User: How can a small helical binder grip a site that mixes exposed aromatic and methionine side chains with charged groups and backbone that need polar partners? The target is a bacterial PDZ domain-containing protein, and the binder has 67 residues.

Target sequence: MGQPRRFTVSLGVIPDYGYSGTGMRIDGVSPGKLAEKLGLQAGDIILQLGEFKFVDVMSYMQALGKFNPGAKAKLRIKRGTEEKEYDIQF

Starting binder: SLGLSPRELGYLQFFVETFILQAERKIKKYKRLIRFGPGSKRKEYKRMVKIFKKLRKIMRKLRKKVN

Predicted complex (target, then binder):
Amino acid sequence: MGQPRRFTVSLGVIPDYGYSGTGMRIDGVSPGKLAEKLGLQAGDIILQLGEFKFVDVMSYMQALGKFNPGAKAKLRIKRGTEEKEYDIQF
Amino acid sequence: SLGLSPRELGYLQFFVETFILQAERKIKKYKRLIRFGPGSKRKEYKRMVKIFKKLRKIMRKLRKKVN
């Protein structure tokens, strides 16, 4: 019997578990992963992945679980007062 | 078995993995502050290193149980 289903895709972000605002602020990115290649950095707040808007780390994890390897999506973040969008592929 | 649904187990695995990574970054950060930061805060930085090392150890044990 196989293990319970884990996420099949990852951005390679490290959540800031001390952040209490809307979205998911990141504490950093893992080297060599998608988030690093996109230029994401500590302090960025992830707001939306594809059609899924986030209010916390839990909703981020729920959204991430909807994607499979190779899937394409828009990623929306906030950096300071500026919002940024990226076209990504897992 | 922990009595968790597959979804709940996935969330726990995600949290454990990413918390370990955050703890490692915090340990590196505070070690740097011990060497190059304000001397008046050195005791607090050392305490933070101790705290995150302990939390990392606990999470590594939990990771073995949930993987």

Expert: It has to cover the nonpolar surface while satisfying the polar groups it takes out of water. The structures and outcomes here are all computed predictions about the interface, not measurements.

The starting binder uses its first helix. Its Tyr11 and Phe14 share a nonpolar patch around target Phe7 and Met61, its Phe15 and Thr18 meet target Tyr17, and its Leu21, Gln22 and Arg25 gather around target Ile14, the last two also hydrogen bonding to target Asp27.

User: Suppose Phe14→His/Arg25→Phe is introduced into the binder. What happens to binding?

Expert: It probably weakens, so the starting design stays. Binder Phe14 rests against target Phe7, Pro15, Tyr60 and Met61, and Arg25 forms a salt bridge with target Asp27. The new design cannot be placed reliably. Histidine is more polar and phenylalanine has no charge, so either substitution could be responsible.

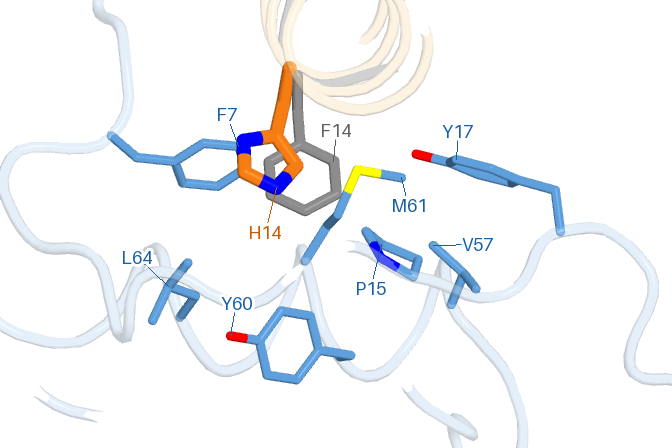
Phe14→His laid onto the earlier pose, with the old side chain gray, the new one orange and target residues, including Phe7, Pro15, Tyr60 and Met61, blue. Each close-up shows one of several predicted models, with close polar atoms joined by dashes; the text follows the consensus of the predictions, so the two can differ.

User: Does Phe14→Tyr gain or lose affinity compared with the starting design?

Expert: It is predicted to lose affinity and is dropped. Tyrosine keeps the ring and adds only a hydroxyl. Its contacts are uncertain, but the patch that holds phenylalanine may offer that polar group no good partner.

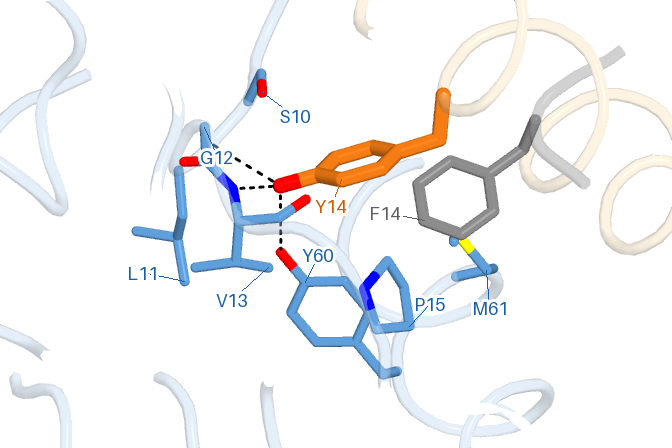
Phe14→Tyr with target residues including Val13, Pro15, Tyr60 and Met61.

User: Is Pro6→Trp predicted to improve on the starting design?

Expert: No, they are roughly equal, and proline stays. Neither residue makes a consistent contact with the target, which suggests that bulk alone adds little here.

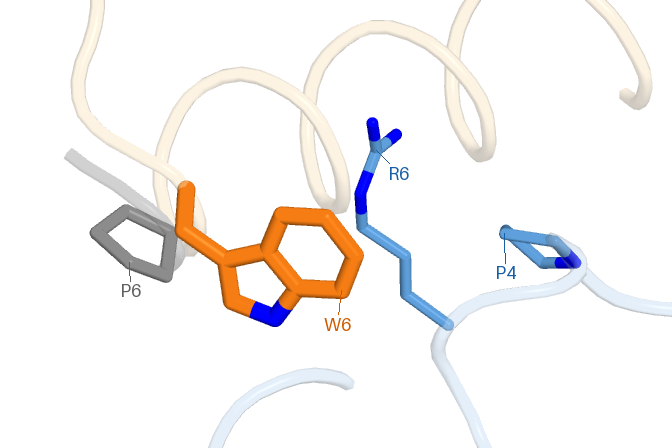
Pro6→Trp with target Pro4 and Arg6.

User: Suppose the binder takes Pro6→His/Gly10→Val. What happens to binding?

Expert: It likely improves, making this the best design so far, and both substitutions carry forward. Binder Gly10 only grazes target Phe7, whereas valine sits against both Arg5 and Phe7. Binder His6 brushes target Gln3, where proline has no stable contact. The gain comes although binder Gln22 loses its hydrogen bond to the backbone of target Pro15. Valine plausibly fills a gap, but this design cannot divide the credit.

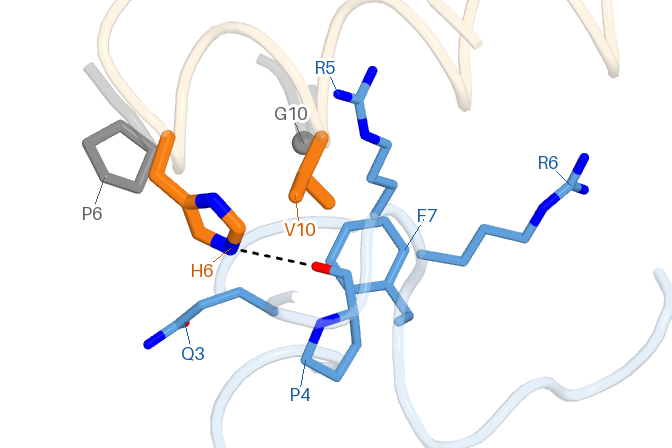
Pro6→His/Gly10→Val with target Gln3, Pro4, Arg5, Arg6 and Phe7.

User: Explain whether Arg25→Ala gains or loses affinity against the best design so far.

Expert: It loses predicted affinity, so arginine stays. Binder Arg25 lies along target Ile14, pairs with the charge of Asp27 and hydrogen bonds to that residue's backbone. No dependable pose emerges with alanine, whose methyl group presumably cannot replace that reach or charge.

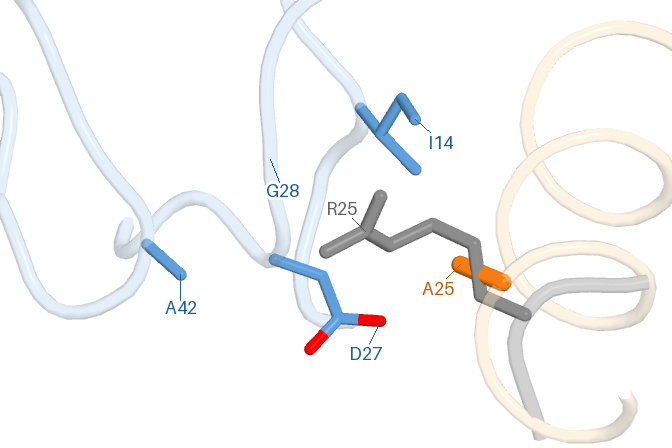
Arg25→Ala with target Ile14, Asp27, Gly28 and Ala42.

User: Is Tyr11→Arg/Leu21→Trp predicted to be an improvement?

Expert: No, it is a large step backward and is discarded. Binder Tyr11 covers target Phe7, Met58 and Met61, while Leu21 meets target Ile14. The new arrangement is uncertain. A charge on the nonpolar patch could be costly, as could a bulky ring beside Ile14.

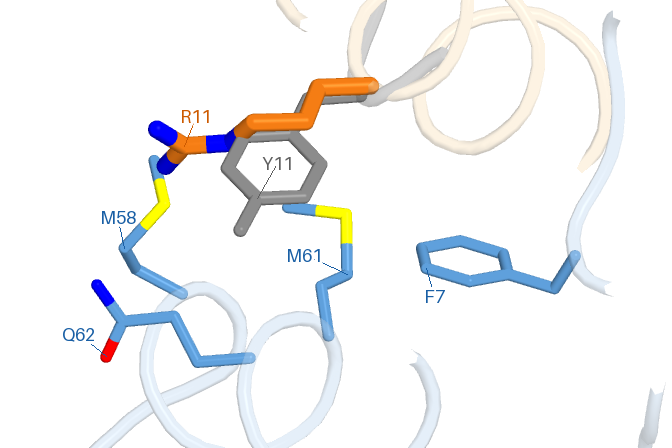
Tyr11→Arg laid onto the earlier pose, with target Phe7, Met58, Met61 and Gln62.

User: What happens to binding if Gly3→Asn/Val66→Ile is introduced?

Expert: It probably weakens greatly, and neither is kept. Binder Gly3 sits in a loop without a regular target partner, and Val66, in the second helix, hydrogen bonds through its backbone to target Arg5. Isoleucine has the same backbone groups, and with no trustworthy new pose, the contacts do not explain the loss.

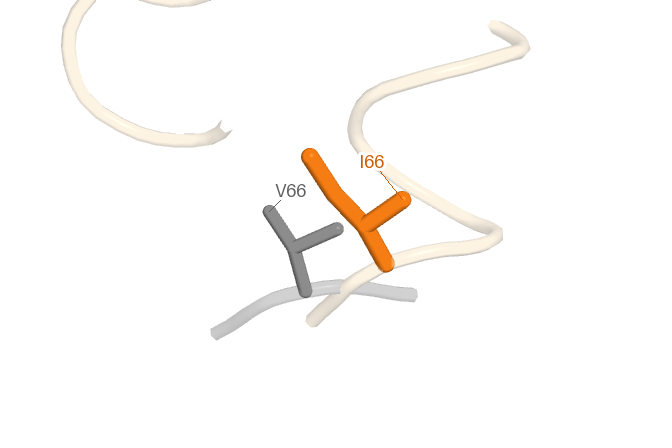
Val66→Ile, with no target residue close enough to draw.

User: Does Phe19→Tyr/Arg25→Tyr gain or lose affinity?

Expert: It is expected to lose affinity and is set aside. Binder Phe19 only skims target Tyr17, while Arg25 engages target Ile14 and Asp27. Neither new tyrosine can be located with confidence. Losing the salt bridge would fit the alanine result, though position 19 may contribute.

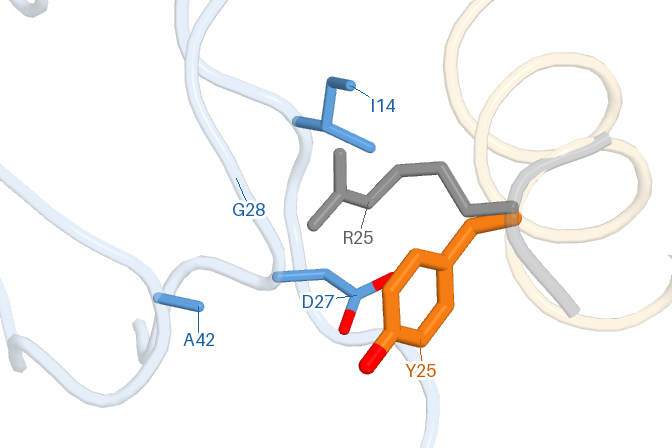
Arg25→Tyr laid onto the earlier pose, with target Ile14, Asp27, Gly28 and Ala42.

User: Is Tyr11→His/Leu21→Ile predicted to beat the best design so far?

Expert: No, it falls far behind. Its binding geometry is unresolved, but histidine would offer target Phe7, Met58 and Met61 a smaller, more polar ring than tyrosine. Isoleucine branches closer to the backbone than leucine and may fit target Ile14 less well.

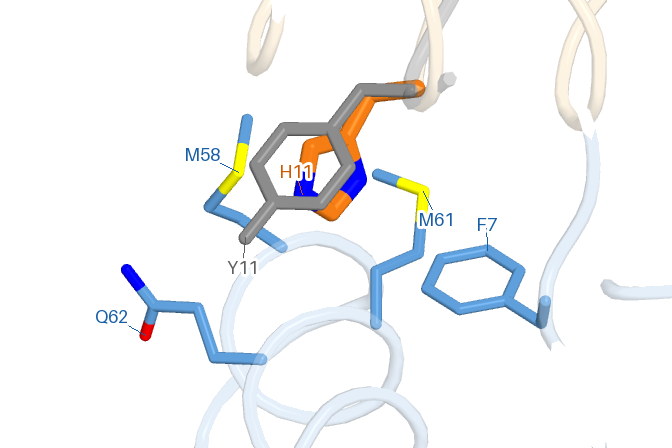
Tyr11→His laid onto the earlier pose, with target Phe7, Met58, Met61 and Gln62.

User: Suppose Tyr11→Phe/Thr18→Ala is introduced. How does binding respond?

Expert: It probably weakens sharply, so both original residues stay. Binder Thr18 touches target Pro15 and hydrogen bonds to Tyr17, and alanine lacks its hydroxyl. Phenylalanine keeps the ring that faces the target's methionines but also gives up a hydroxyl. Without a reliable pose, either loss could matter.

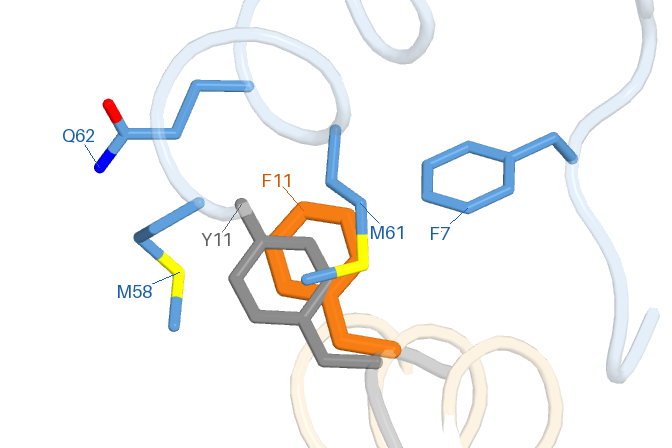
Tyr11→Phe laid onto the earlier pose, with target Phe7, Met58, Met61 and Gln62.

User: Explain whether Phe14→Ser/Val66→Trp gains or loses affinity.

Expert: It loses much of its predicted affinity and is rejected. The complex is poorly defined, but small, polar serine seems unable to cover target Phe7, Pro15, Tyr60 and Met61 as phenylalanine does. Tryptophan might also disturb the binder's backbone hydrogen bond to target Arg5.

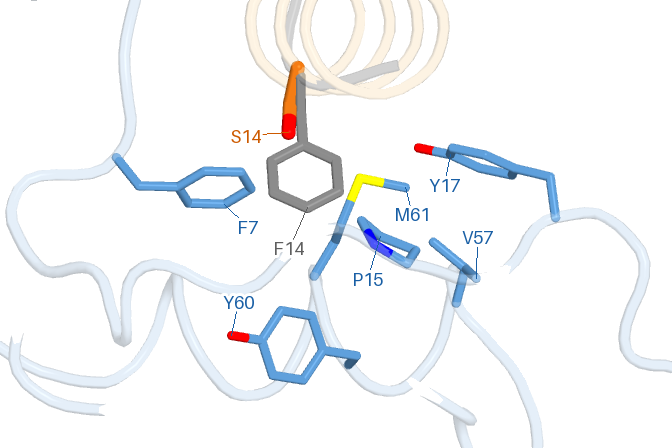
Phe14→Ser laid onto the earlier pose, with target residues including Phe7, Pro15, Tyr60 and Met61.

User: Is Val10→Thr predicted to be an improvement?

Expert: No, it is a step backward, and valine stays. Binder Val10 nestles against target Arg5 and Phe7. Threonine has nearly the same shape, with a hydroxyl replacing a methyl. Although its placement is unclear, the comparison suggests that nonpolar character matters here.

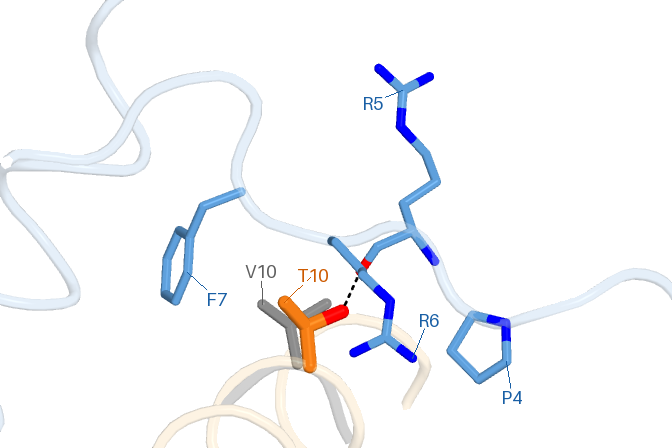
Val10→Thr with target Pro4, Arg5, Arg6 and Phe7.

User: What happens to binding with Tyr11→Ile/Asn67→Glu?

Expert: It likely becomes much weaker, and the pair is dropped. Isoleucine is nonpolar but may not span target Phe7, Met58 and Met61 as tyrosine does. The binder's terminal Asn67 lightly contacts target Arg5 and Arg6, so glutamate looks complementary, but no credible pose supports a salt bridge.

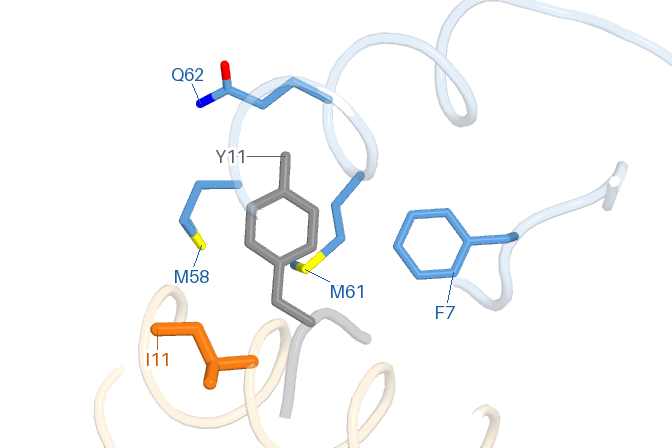
Tyr11→Ile with target Phe7, Met58, Met61 and Gln62.

User: Does Leu21→Tyr gain or lose affinity?

Expert: It loses heavily in the prediction, so leucine stays. Binder Leu21 leans on target Ile14, while tyrosine's contacts cannot be assigned. A long ring with a polar tip may suit this aliphatic contact poorly.

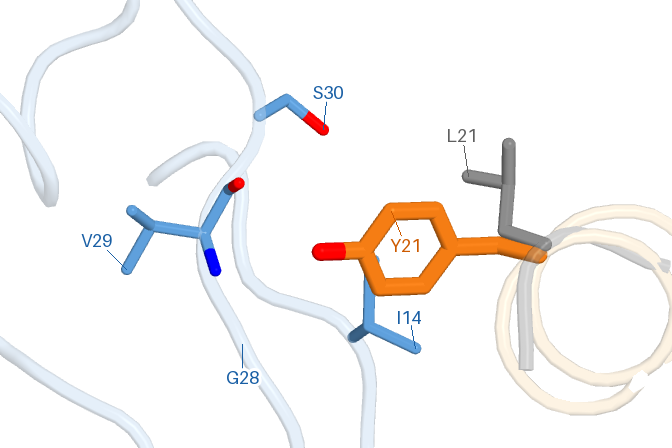
Leu21→Tyr laid onto the earlier pose, with target Ile14, Gly28, Val29 and Ser30.

User: Is Phe19→Met predicted to improve on the best design so far?

Expert: No, it is far worse and is not kept. Binder Phe19 makes only glancing contact with target Tyr17, and the methionine design has no clear docking position. So light a contact does not explain so large a loss.

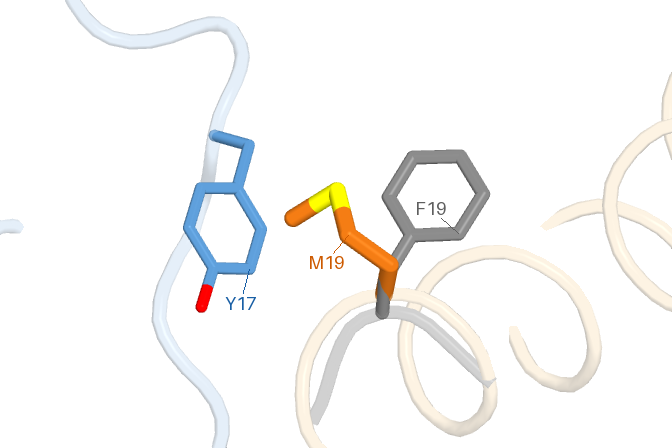
Phe19→Met laid onto the earlier pose, with target Tyr17.

User: Suppose Gln22→Ser/Lys26→Leu is introduced. What happens to binding?

Expert: It probably weakens, and neither carries forward. Binder Gln22 lies against target Asp27, which Lys26 just reaches. The new contacts are uncertain, but serine shortens one side chain and leucine removes a positive charge near the aspartate, and either could hurt.

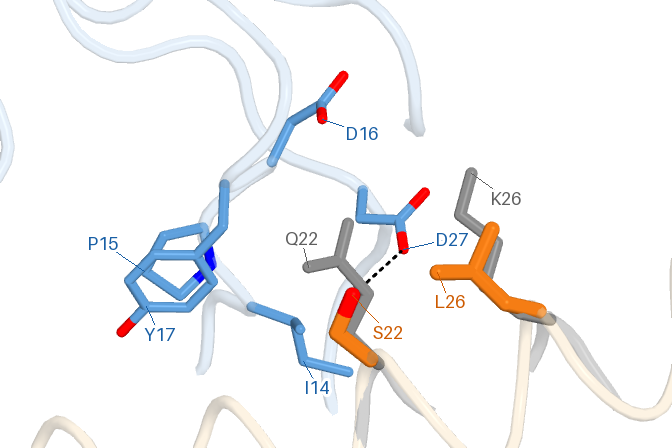
Gln22→Ser/Lys26→Leu with target Ile14, Pro15, Asp16, Tyr17 and Asp27.

User: Explain whether Tyr11→Phe/Leu21→Met gains or loses affinity.

Expert: Its computed affinity falls steeply, and it is discarded. No convincing pose shows whether the contacts with the target's methionine patch and Ile14 survive. Both designs containing Tyr11→Phe fare badly, hinting that the hydroxyl matters, but each carries another substitution. Here, flexible methionine may replace leucine poorly.

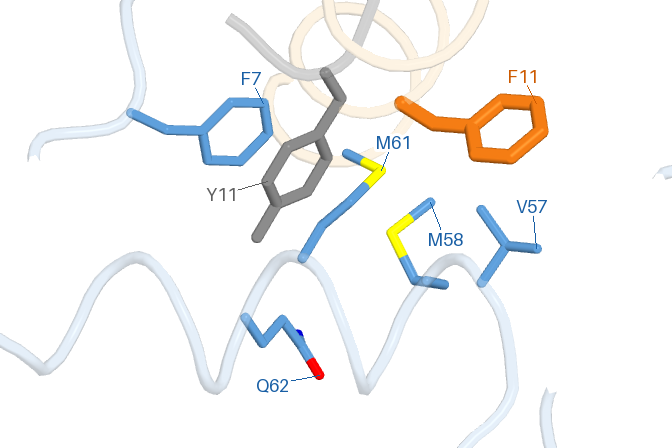
Tyr11→Phe with target Phe7, Val57, Met58, Met61 and Gln62.

User: Is Gln22→Trp predicted to be an improvement?

Expert: Yes, a large one, and it becomes the best design so far. Where glutamine rests only on target Asp27, tryptophan spreads across Asp16, Tyr17, Gly18 and Asp27 and hydrogen bonds to Asp16. Its broad ring and NH donor appear well suited to this partly polar surface. Elsewhere, binder Tyr11 gains contact with target Gln62, and binder Phe19 settles against target Tyr17.

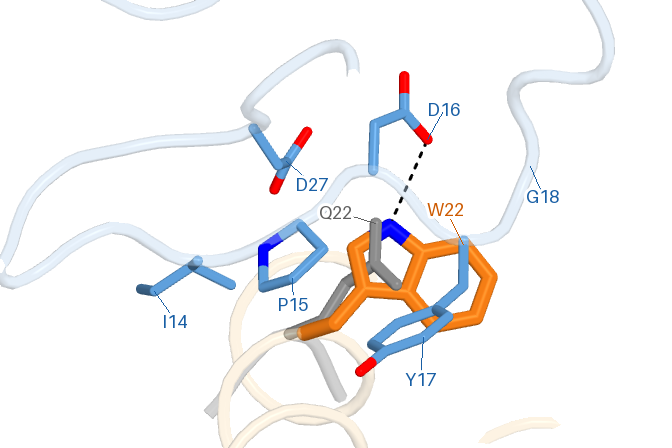
Gln22→Trp with target residues including Asp16, Tyr17, Gly18 and Asp27.

User: Suppose Lys65→Ile is added to that design. What happens to binding?

Expert: Probably little changes, and lysine stays. Neither side chain at this position in the binder's second helix holds a lasting contact with the target, which fits the neutral prediction.

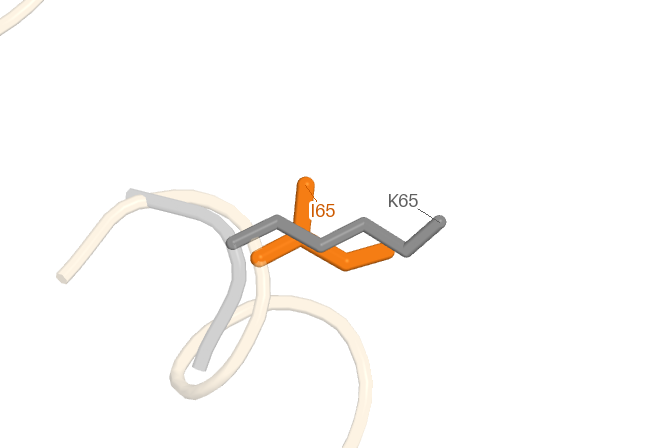
Lys65→Ile, with no target residue close enough to draw.

User: Which design is best overall?

Expert: The one carrying Pro6→His/Gly10→Val/Gln22→Trp, which is predicted to bind far better than the start and has a confidently modelled interface.

Final binder: SLGLSHRELVYLQFFVETFILWAERKIKKYKRLIRFGPGSKRKEYKRMVKIFKKLRKIMRKLRKKVN

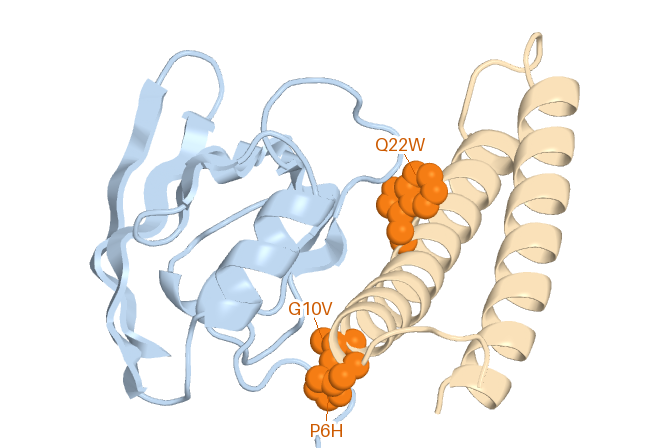
The final complex, with the target pale blue, the binder pale orange and the substituted His6, Val10 and Trp22 side chains as orange spheres.

User: What does this target want from a binder?

Expert: The predictions favor a helix that covers the patch around target Phe7 and Met61 with nonpolar Val10 and aromatic Tyr11 and Phe14. Binder Phe15, Thr18 and Phe19 surround target Tyr17, with threonine supplying a hydrogen bond. Further along, they favor leucine at 21 against target Ile14, tryptophan at 22 across the loop from target Asp16 to Gly18, and positive Arg25 and Lys26 paired with target Asp27. At the other end, binder His6 hydrogen bonds to target Gln3 and the Pro4 backbone in the final model, though its own contribution is not isolated.

They argue against adding a hydroxyl at binder position 10 or 14, or placing methionine at 19, tyrosine at 21 or alanine at 25. Tyr11 also looks worth keeping, since every design replacing it is predicted to be far worse, although always alongside another substitution. Overall, they favor extending contact from residues already facing the target while preserving the aromatic contacts and the charge pairing with target Asp27.